Scientist: The target is protein aau3 from Parachlamydiales, possibly just one domain of it: MLSSTSEYALRIMVILAHQKENSFLKGKEIAKETKVSEAYSAKILQLLNRAGLVQAQKGLGGGYLLSRSADEISLFDIINAVDPFTRFDECPLGIAEHKTLCPLHRKLDNVYADFQKIFKDCSLSTFSKNREQPVLCTHGKKKS

The starting design is a 64-residue minibinder: SSREFIRSLENPARRVEEVGFDAALIMFIKMLEFFIRNREILEISDEELRSAEELLERIKRARQ

Here is the predicted structure of the unmutated complex.
């Protein structure tokens, strides 16, 4: 989780969120804007499409766009689509007989749930409100 | 809002420090590093960036 794949997925989603409604962006343009190889961006777009976050349309004038409003897409949704958040599958003490959450495992799972909530409470629309310039190409003043 | 995002991390950070397990501390460090690395996309202010860097160093010391 939270690898470079997650970072590139975030960049792709922000760029798509800056597009005008129903305006597709071609995969080559996405790769250029995110400074990611065409092959790697295509793999990320496939994962995002499989997760229902991005639509792909074939043909002339086609490309990619968000499947739903940026208000309805969280940072958690994006990261989980390409580099999933995992729960602890094993007891931290390595005791295989702990099939249910032991007290220690429960504490870690609660911390992990708090961690996921941080990302779930952050929507894509929060980062796409600066529509005058692409995020990756800004040279204007930052807003507060 | 992304503008107050780092400030909202103080209570979760205290909980991670109280739990004290290395896996939880590492996870919080990874999150802070991700936010710092992506600060432009996340629109994290210079003030919030300093706060995130200070919090990161605090959590790293808790691992010692």
């Amino acid at each position: 989780m939270l690898s470079s794949t997650s970072e590139y997925a975030l960049r792709i989603m922000v760029i798509l969120a800056h597009q005008k409604e129903n305006s597709f962006l071609k995969g080559k343009e996405i790769a250029k804007e995110t400074k990611v190889s065409e092959a790697y961006s295509a793999k990320i777009l496939q994962l995002l499409n499989r997760a229902g976050l991005v639509q792909a349309q074939k043909g002339l004038g086609g490309g990619y766009l968000l499947s739903r409003s940026a208000d309805e897409i969280s940072l958690f949704d994006i990261i989980n689509a390409v580099d999933p958040f995992t729960r602890f599958d094993e007891c931290p003490l390595g005791i295989a007989e702990h099939k249910t959450l032991c007290p220690l495992h429960r504490k870690l799972d609660n911390v992990y749930a708090d961690f996921q909530k941080i990302f779930k409470d952050c929507s894509l629309s929060t980062f796409s409100k600066n529509r005058e310039q692409p995020v990756l190409c800004t040279h204007g003043k930052k807003k507060s | 809002s992304s503008r107050e995002f780092i400030r909202s991390l103080e209570n979760p950070a205290r909980r991670v420090e109280e739990v004290g397990f290395d896996a939880a501390l590492i996870m919080f460090i990874k999150m802070l590093e991700f936010f710092i690395r992506n600060r432009e996309i996340l629109e994290i202010s210079d003030e919030e960036l300093r706060s995130a860097e200070e919090l990161l160093e605090r959590i790293k010391r808790a691992r010692q």

Where do they meet?

Colleague: The binder's first two helices cover a largely helical, hydrophobic surface, including the target's L10, V111, F115, I118 and F119, with charged E7 and D114 alongside. I'll give target residues by letter and number, and binder residues by position. All the structures and binding outcomes are computational estimates, with nothing measured.

Scientist: What happens with M to D at position 27 and E to L at position 43?

Colleague: That mutant comes out ahead in the prediction and becomes the working design. In helix 2, methionine lies against M1, Y112 and F115. Aspartate gives up F115 but adds a hydrogen bond to Y112. In the loop after that helix, glutamate only grazes F127 and N130, whereas leucine rests against F127, a natural partner for a nonpolar side chain. Either substitution could explain the gain.

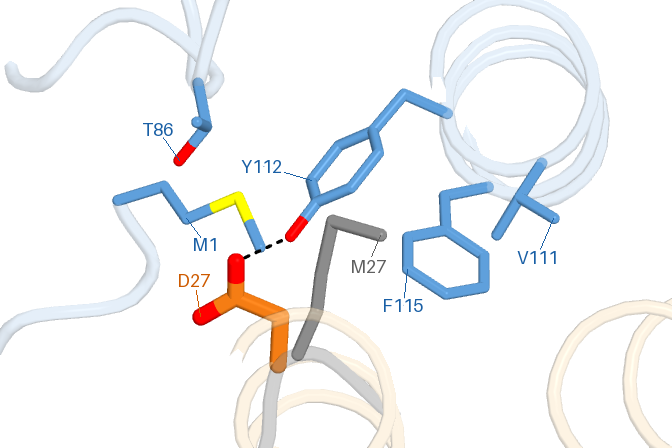
M to D at position 27, with the old side chain gray, the new one orange, and target residues including M1, Y112 and F115 blue. Only one of the repeated predictions is pictured each time, with dashes for its possible hydrogen bonds; some don't hold up in repeat predictions, and the text doesn't count them.

Scientist: And M to I at position 31 with L to F at position 42?

Colleague: The pair is predicted to stabilize the complex, so both carry forward. In helix 2, isoleucine keeps methionine's contacts with F115 and F119 but lets go of I118. Phenylalanine keeps F127 and trades L10 for V14. Both remain hydrophobic, as this surface is, but the binder also settles differently, so the benefit may lie in the overall fit.

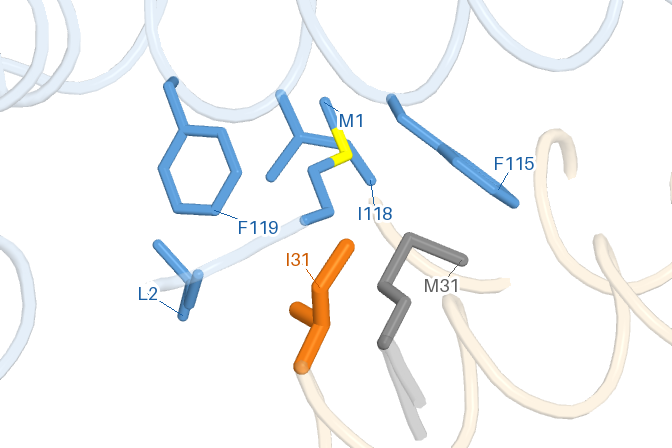
M to I at position 31, near the target's F115, I118 and F119.

Scientist: What about P to A at position 12 and A to M at position 23?

Colleague: The prediction is about level, and the working design stays. In helix 1, proline touches D114 and I118, while alanine touches F115 and I118. The methionine in helix 2 merely brushes P92, L108 and Y112, so its extra length seems to buy little.

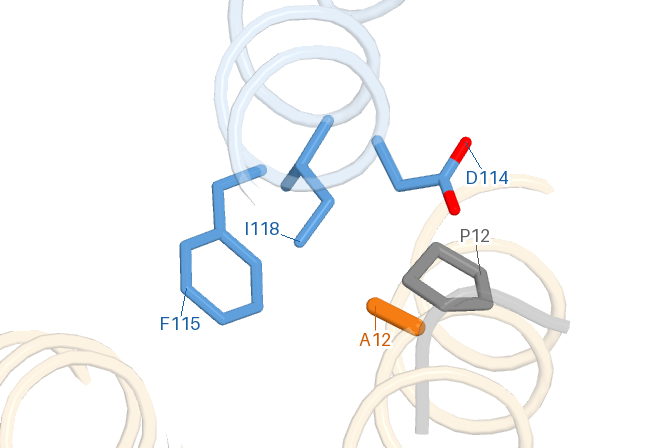
P to A at position 12, beside the target's D114, F115 and I118.

Scientist: Suppose we take F to L at position 5 and F to K at position 34.

Colleague: By the model, that is far less likely to bind, and no reliable arrangement emerges. The ring at position 5, in helix 1, covers I118, C122 and F127. The one at 34, in helix 2, meets L2, E7 and L10. Lysine would bring a charge against those leucines, a plausible cost, though the smaller side chain at 5 may matter too.

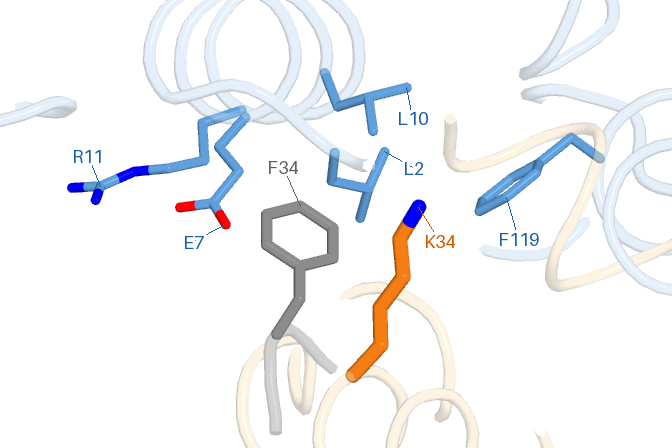
F to K at position 34, overlaid on the earlier design's pose near the target's L2, E7 and L10.

Scientist: How do A to V at position 24 and D to Q at position 27 fare?

Colleague: They come out behind in the prediction. Alanine, in helix 2, sits against Y112, but valine touches V111 instead. Glutamine keeps only M1, losing aspartate's contacts with F115 and Y112, hydrogen bond included. Both positions let go of Y112, perhaps because larger side chains fit poorly there.

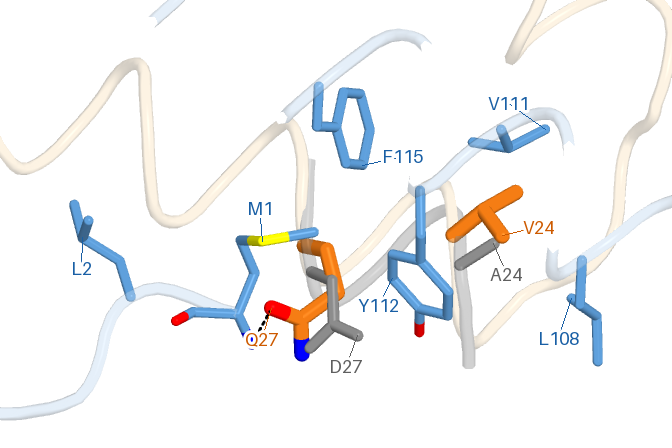
D to Q at position 27 and A to V at position 24, near the target's M1, V111, Y112 and F115.

Scientist: And R to V at position 15 with F to I at position 28?

Colleague: The mutant is predicted to destabilize the complex badly. Arginine reaches from helix 1 to N110 and V111 and forms a salt bridge with D114. Valine touches K107 and V111 but cannot pair with a charge. Isoleucine, in helix 2, still meets F115 as phenylalanine does. The missing salt bridge is the more visible suspect, though losing the ring could contribute.

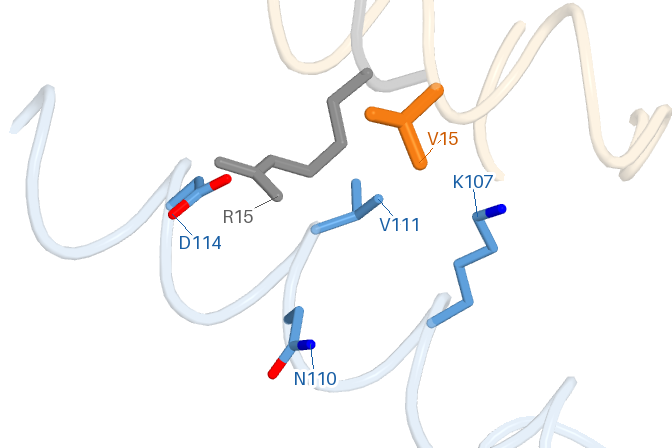
R to V at position 15, among the target's K107, N110, V111 and D114.

Scientist: What of F to D at position 34 and F to Y at position 42?

Colleague: That falls far behind in the prediction, with no trustworthy placement of the binder. Aspartate would replace the ring beside L2 and L10 and put a negative charge near E7. Tyrosine would add a hydroxyl where phenylalanine meets nonpolar V14 and F127. Either could be unfavorable.

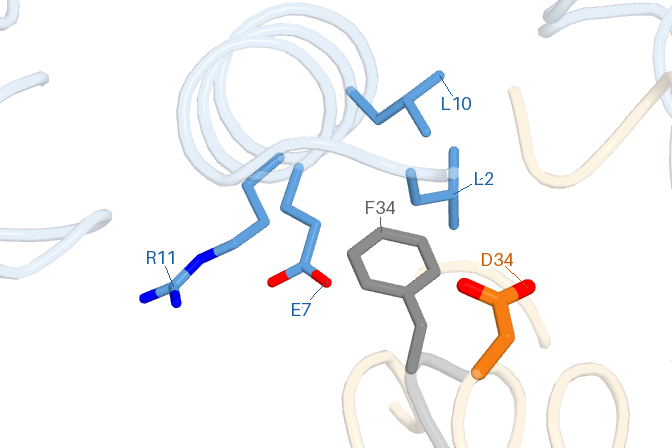
F to D at position 34, superimposed on the earlier design's pose by the target's L2, E7, L10 and R11.

Scientist: Take E to D at position 4 and R to L at position 37.

Colleague: Binding is much less likely, by the model, which cannot dock this mutant convincingly. The glutamate in helix 1 has no consistent target partner, whereas the arginine in helix 2 forms a salt bridge with E7. Leucine cannot do that, which probably matters, although aspartate might also weaken the first helix.

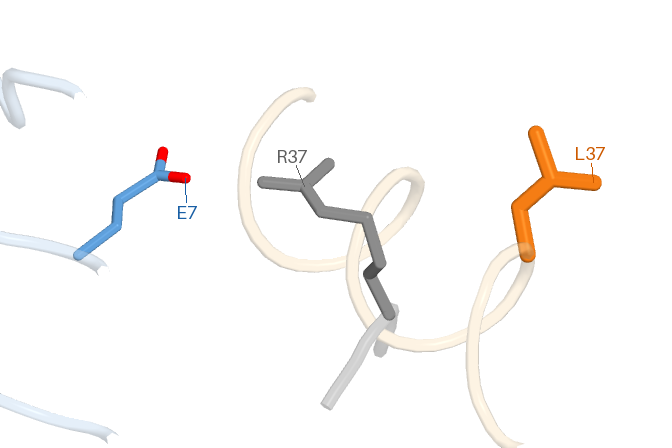
R to L at position 37, laid onto the earlier design's pose beside the target's E7.

Scientist: How about F to V at position 34 and N to H at position 38?

Colleague: The prediction puts it far behind, leaving the binding geometry uncertain. Valine is nonpolar but may be too short to span L2, E7 and L10 as phenylalanine does. A helical turn away, histidine puts a bulkier ring where asparagine touches R11. Their effects can't be separated.

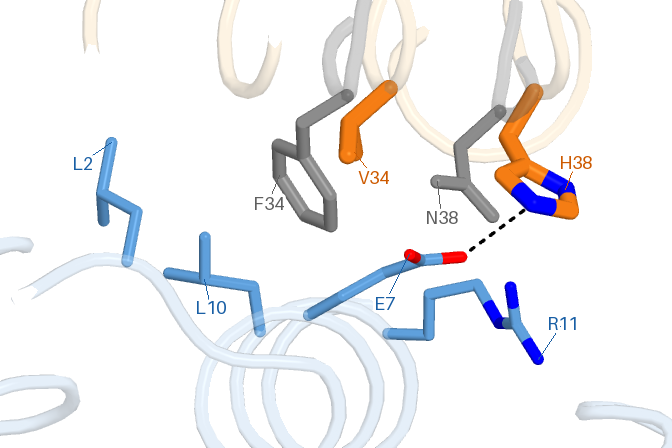
F to V at position 34 and N to H at position 38, near the target's L2, E7, L10 and R11.

Scientist: What about P to A at position 12 with F to L at position 42?

Colleague: This mutant is more likely to bind, by the model, and becomes the working design. Alanine exchanges proline's D114 and I118 contacts for F115. Leucine, the starting residue at 42, leaves V14 and F127 for L10 and L75, while position 44 picks up F127. The same alanine made no clear difference with another partner, which hints at the leucine without isolating it. Since the reverse swap also accompanied a gain, the preference at 42 may depend on its surroundings.

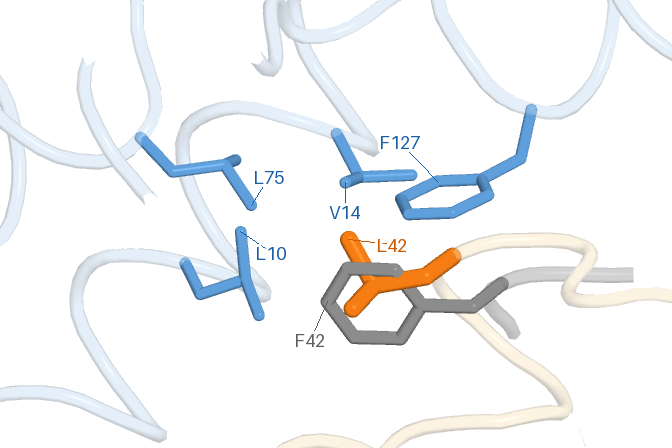
F to L at position 42, among the target's L10, V14, L75 and F127.

Scientist: And S to T at position 1 with N to Y at position 38?

Colleague: A large destabilization is predicted, and the model finds no dependable bound structure. The terminal serine hydrogen-bonds to N130 through backbone, which threonine could do in principle. Asparagine now fits against E7 and L10, where tyrosine may be too bulky. That would agree with the histidine mutant.

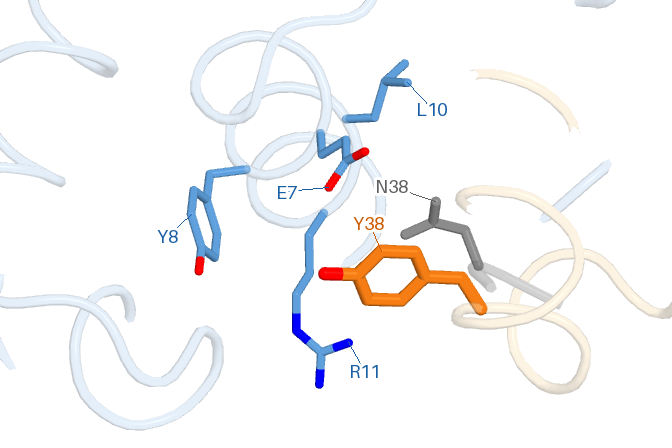
N to Y at position 38, near the target's E7, Y8, L10 and R11.

Scientist: What follows from I to Q at position 41 and L to K at position 42?

Colleague: The mutant is less likely to bind, by the model. Late in helix 2, glutamine keeps isoleucine's contact with R11 but loses V14. Lysine abandons L10 and L75 for N130 and R131. Polar side chains apparently leave this hydrophobic patch less well covered.

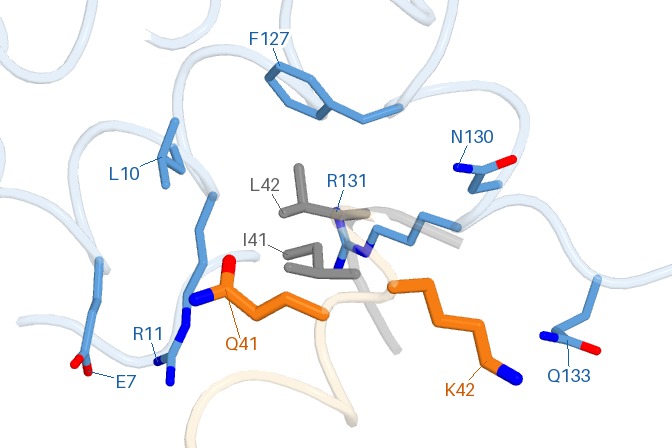
L to K at position 42 and I to Q at position 41, near the target's L10, R11, N130 and R131.

Scientist: Consider F to Q at position 34 and I to A at position 44.

Colleague: It comes out far behind in the prediction, without a credible docked arrangement. Phenylalanine now contacts L2, E7, L10, I79 and F119, a mostly nonpolar pocket that glutamine would probably fill poorly. In the loop, isoleucine leans on F127 and has a backbone hydrogen bond to R131, and alanine would offer F127 less surface. Every replacement so far at 34 accompanies a large loss, though always with a second substitution.

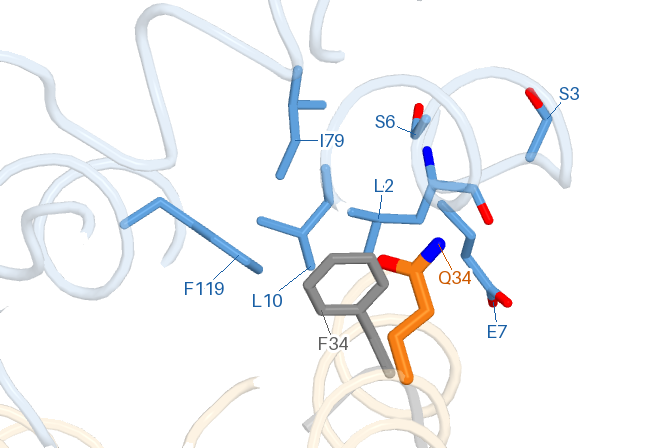
F to Q at position 34, placed on the earlier design's pose among the target's L2, E7, L10, I79 and F119.

Scientist: And D to R at position 27 with F to W at position 28?

Colleague: Together they are predicted to destabilize the complex severely, and its structure becomes doubtful. Arginine reverses the charge and lengthens the side chain that hydrogen-bonds to Y112, while tryptophan enlarges the ring against F115. Crowding or a lost hydrogen bond could be responsible.

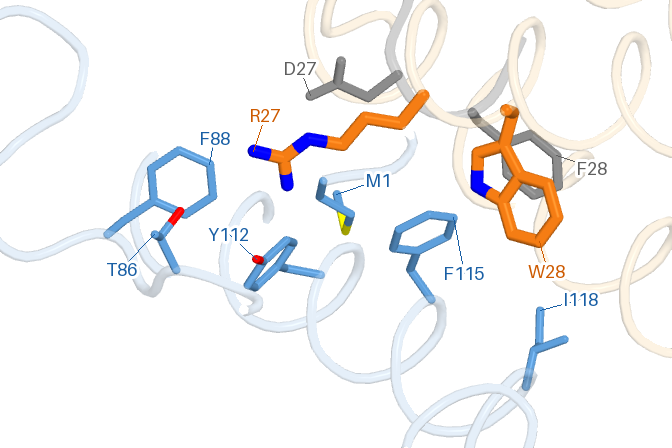
D to R at position 27 and F to W at position 28, near the target's M1, Y112 and F115.

Scientist: What about V to Q at position 19 and A to K at position 24?

Colleague: By the model, it is far less likely to bind, and has no well-supported position on the target. Valine, in helix 1, nestles against K107, L108 and V111, and alanine against Y112. Longer, polar replacements probably suit these close, largely nonpolar contacts poorly.

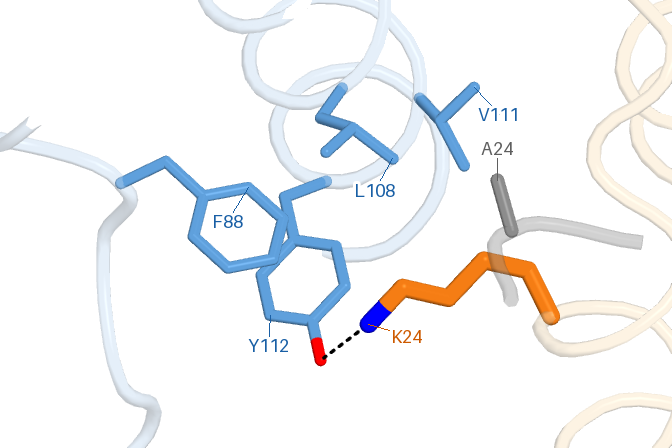
A to K at position 24, near the target's F88, L108, V111 and Y112.

Scientist: How does F to R at position 5 do with A to E at position 24?

Colleague: It lands behind in the prediction. Phenylalanine lies against C122 and F127, while arginine scarcely reaches C122. Glutamate keeps alanine's Y112 contact and adds L108 and V111, but setting a charge against nonpolar residues may cost more than it earns.

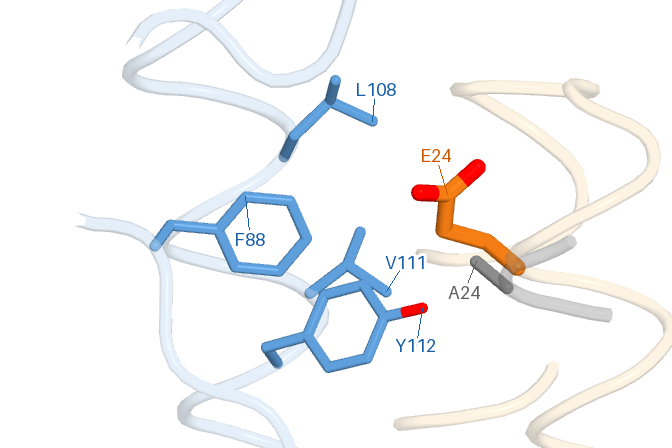
A to E at position 24, beside the target's L108, V111 and Y112.

Scientist: And S to A at position 2 with L to Q at position 43?

Colleague: That comes out far behind in the prediction. Position 2, in helix 1, only skims the target with either residue. Leucine at 43 has a backbone hydrogen bond to R131, whereas glutamine meets H18 and K129 instead. The binder moves, and position 15 loses contact with D114. These contacts don't fully explain so large a drop.

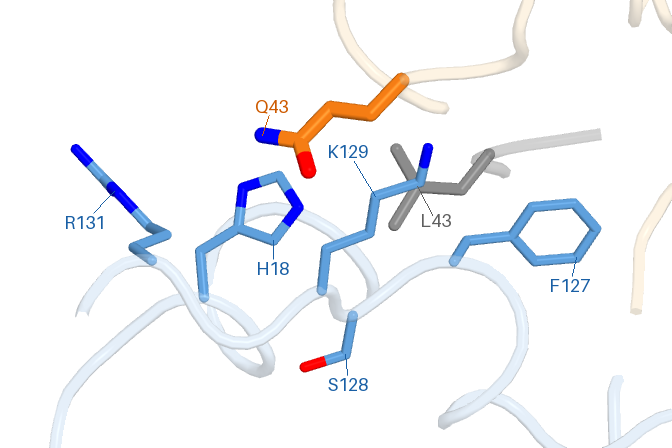
L to Q at position 43, near the target's H18, K129 and R131.

Scientist: Which design is best overall?

Colleague: The working design, which comes out far ahead of the start in the prediction, with a confidently modelled interface. It carries P to A at position 12, M to D at position 27, M to I at position 31 and E to L at position 43: SSREFIRSLENAARRVEEVGFDAALIDFIKILEFFIRNREILLISDEELRSAEELLERIKRARQ

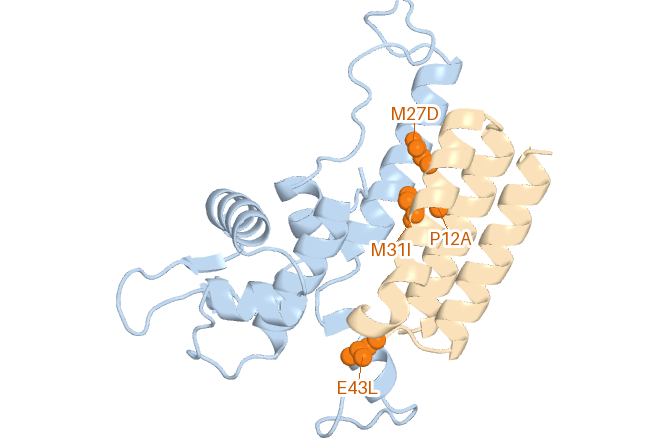
The whole final complex, with the target pale blue, the binder pale orange and side chains that differ from the start as orange spheres.

Scientist: So what does this target want from a binder?

Colleague: The predictions favor a broad hydrophobic face with a few well-placed polar partners, bearing in mind that every substitution comes paired. That means phenylalanine at 34 in the pocket by L2, L10 and F119, and phenylalanines at 5, 28 and 35 against the surface around F115 and F127. Aliphatic side chains suit 19, 31 and 41 to 44, and alanine suits 12 and 24. Arginines at 15 and 37 pair with D114 and E7, aspartate at 27 hydrogen-bonds to Y112, and compact asparagine fits at 38.

The predictions weigh against removing those salt bridges, putting polar or charged groups on the hydrophobic patches, shrinking the ring at 34, and adding bulk at 24 or 38 or exchanging the aspartate at 27 for a longer polar residue.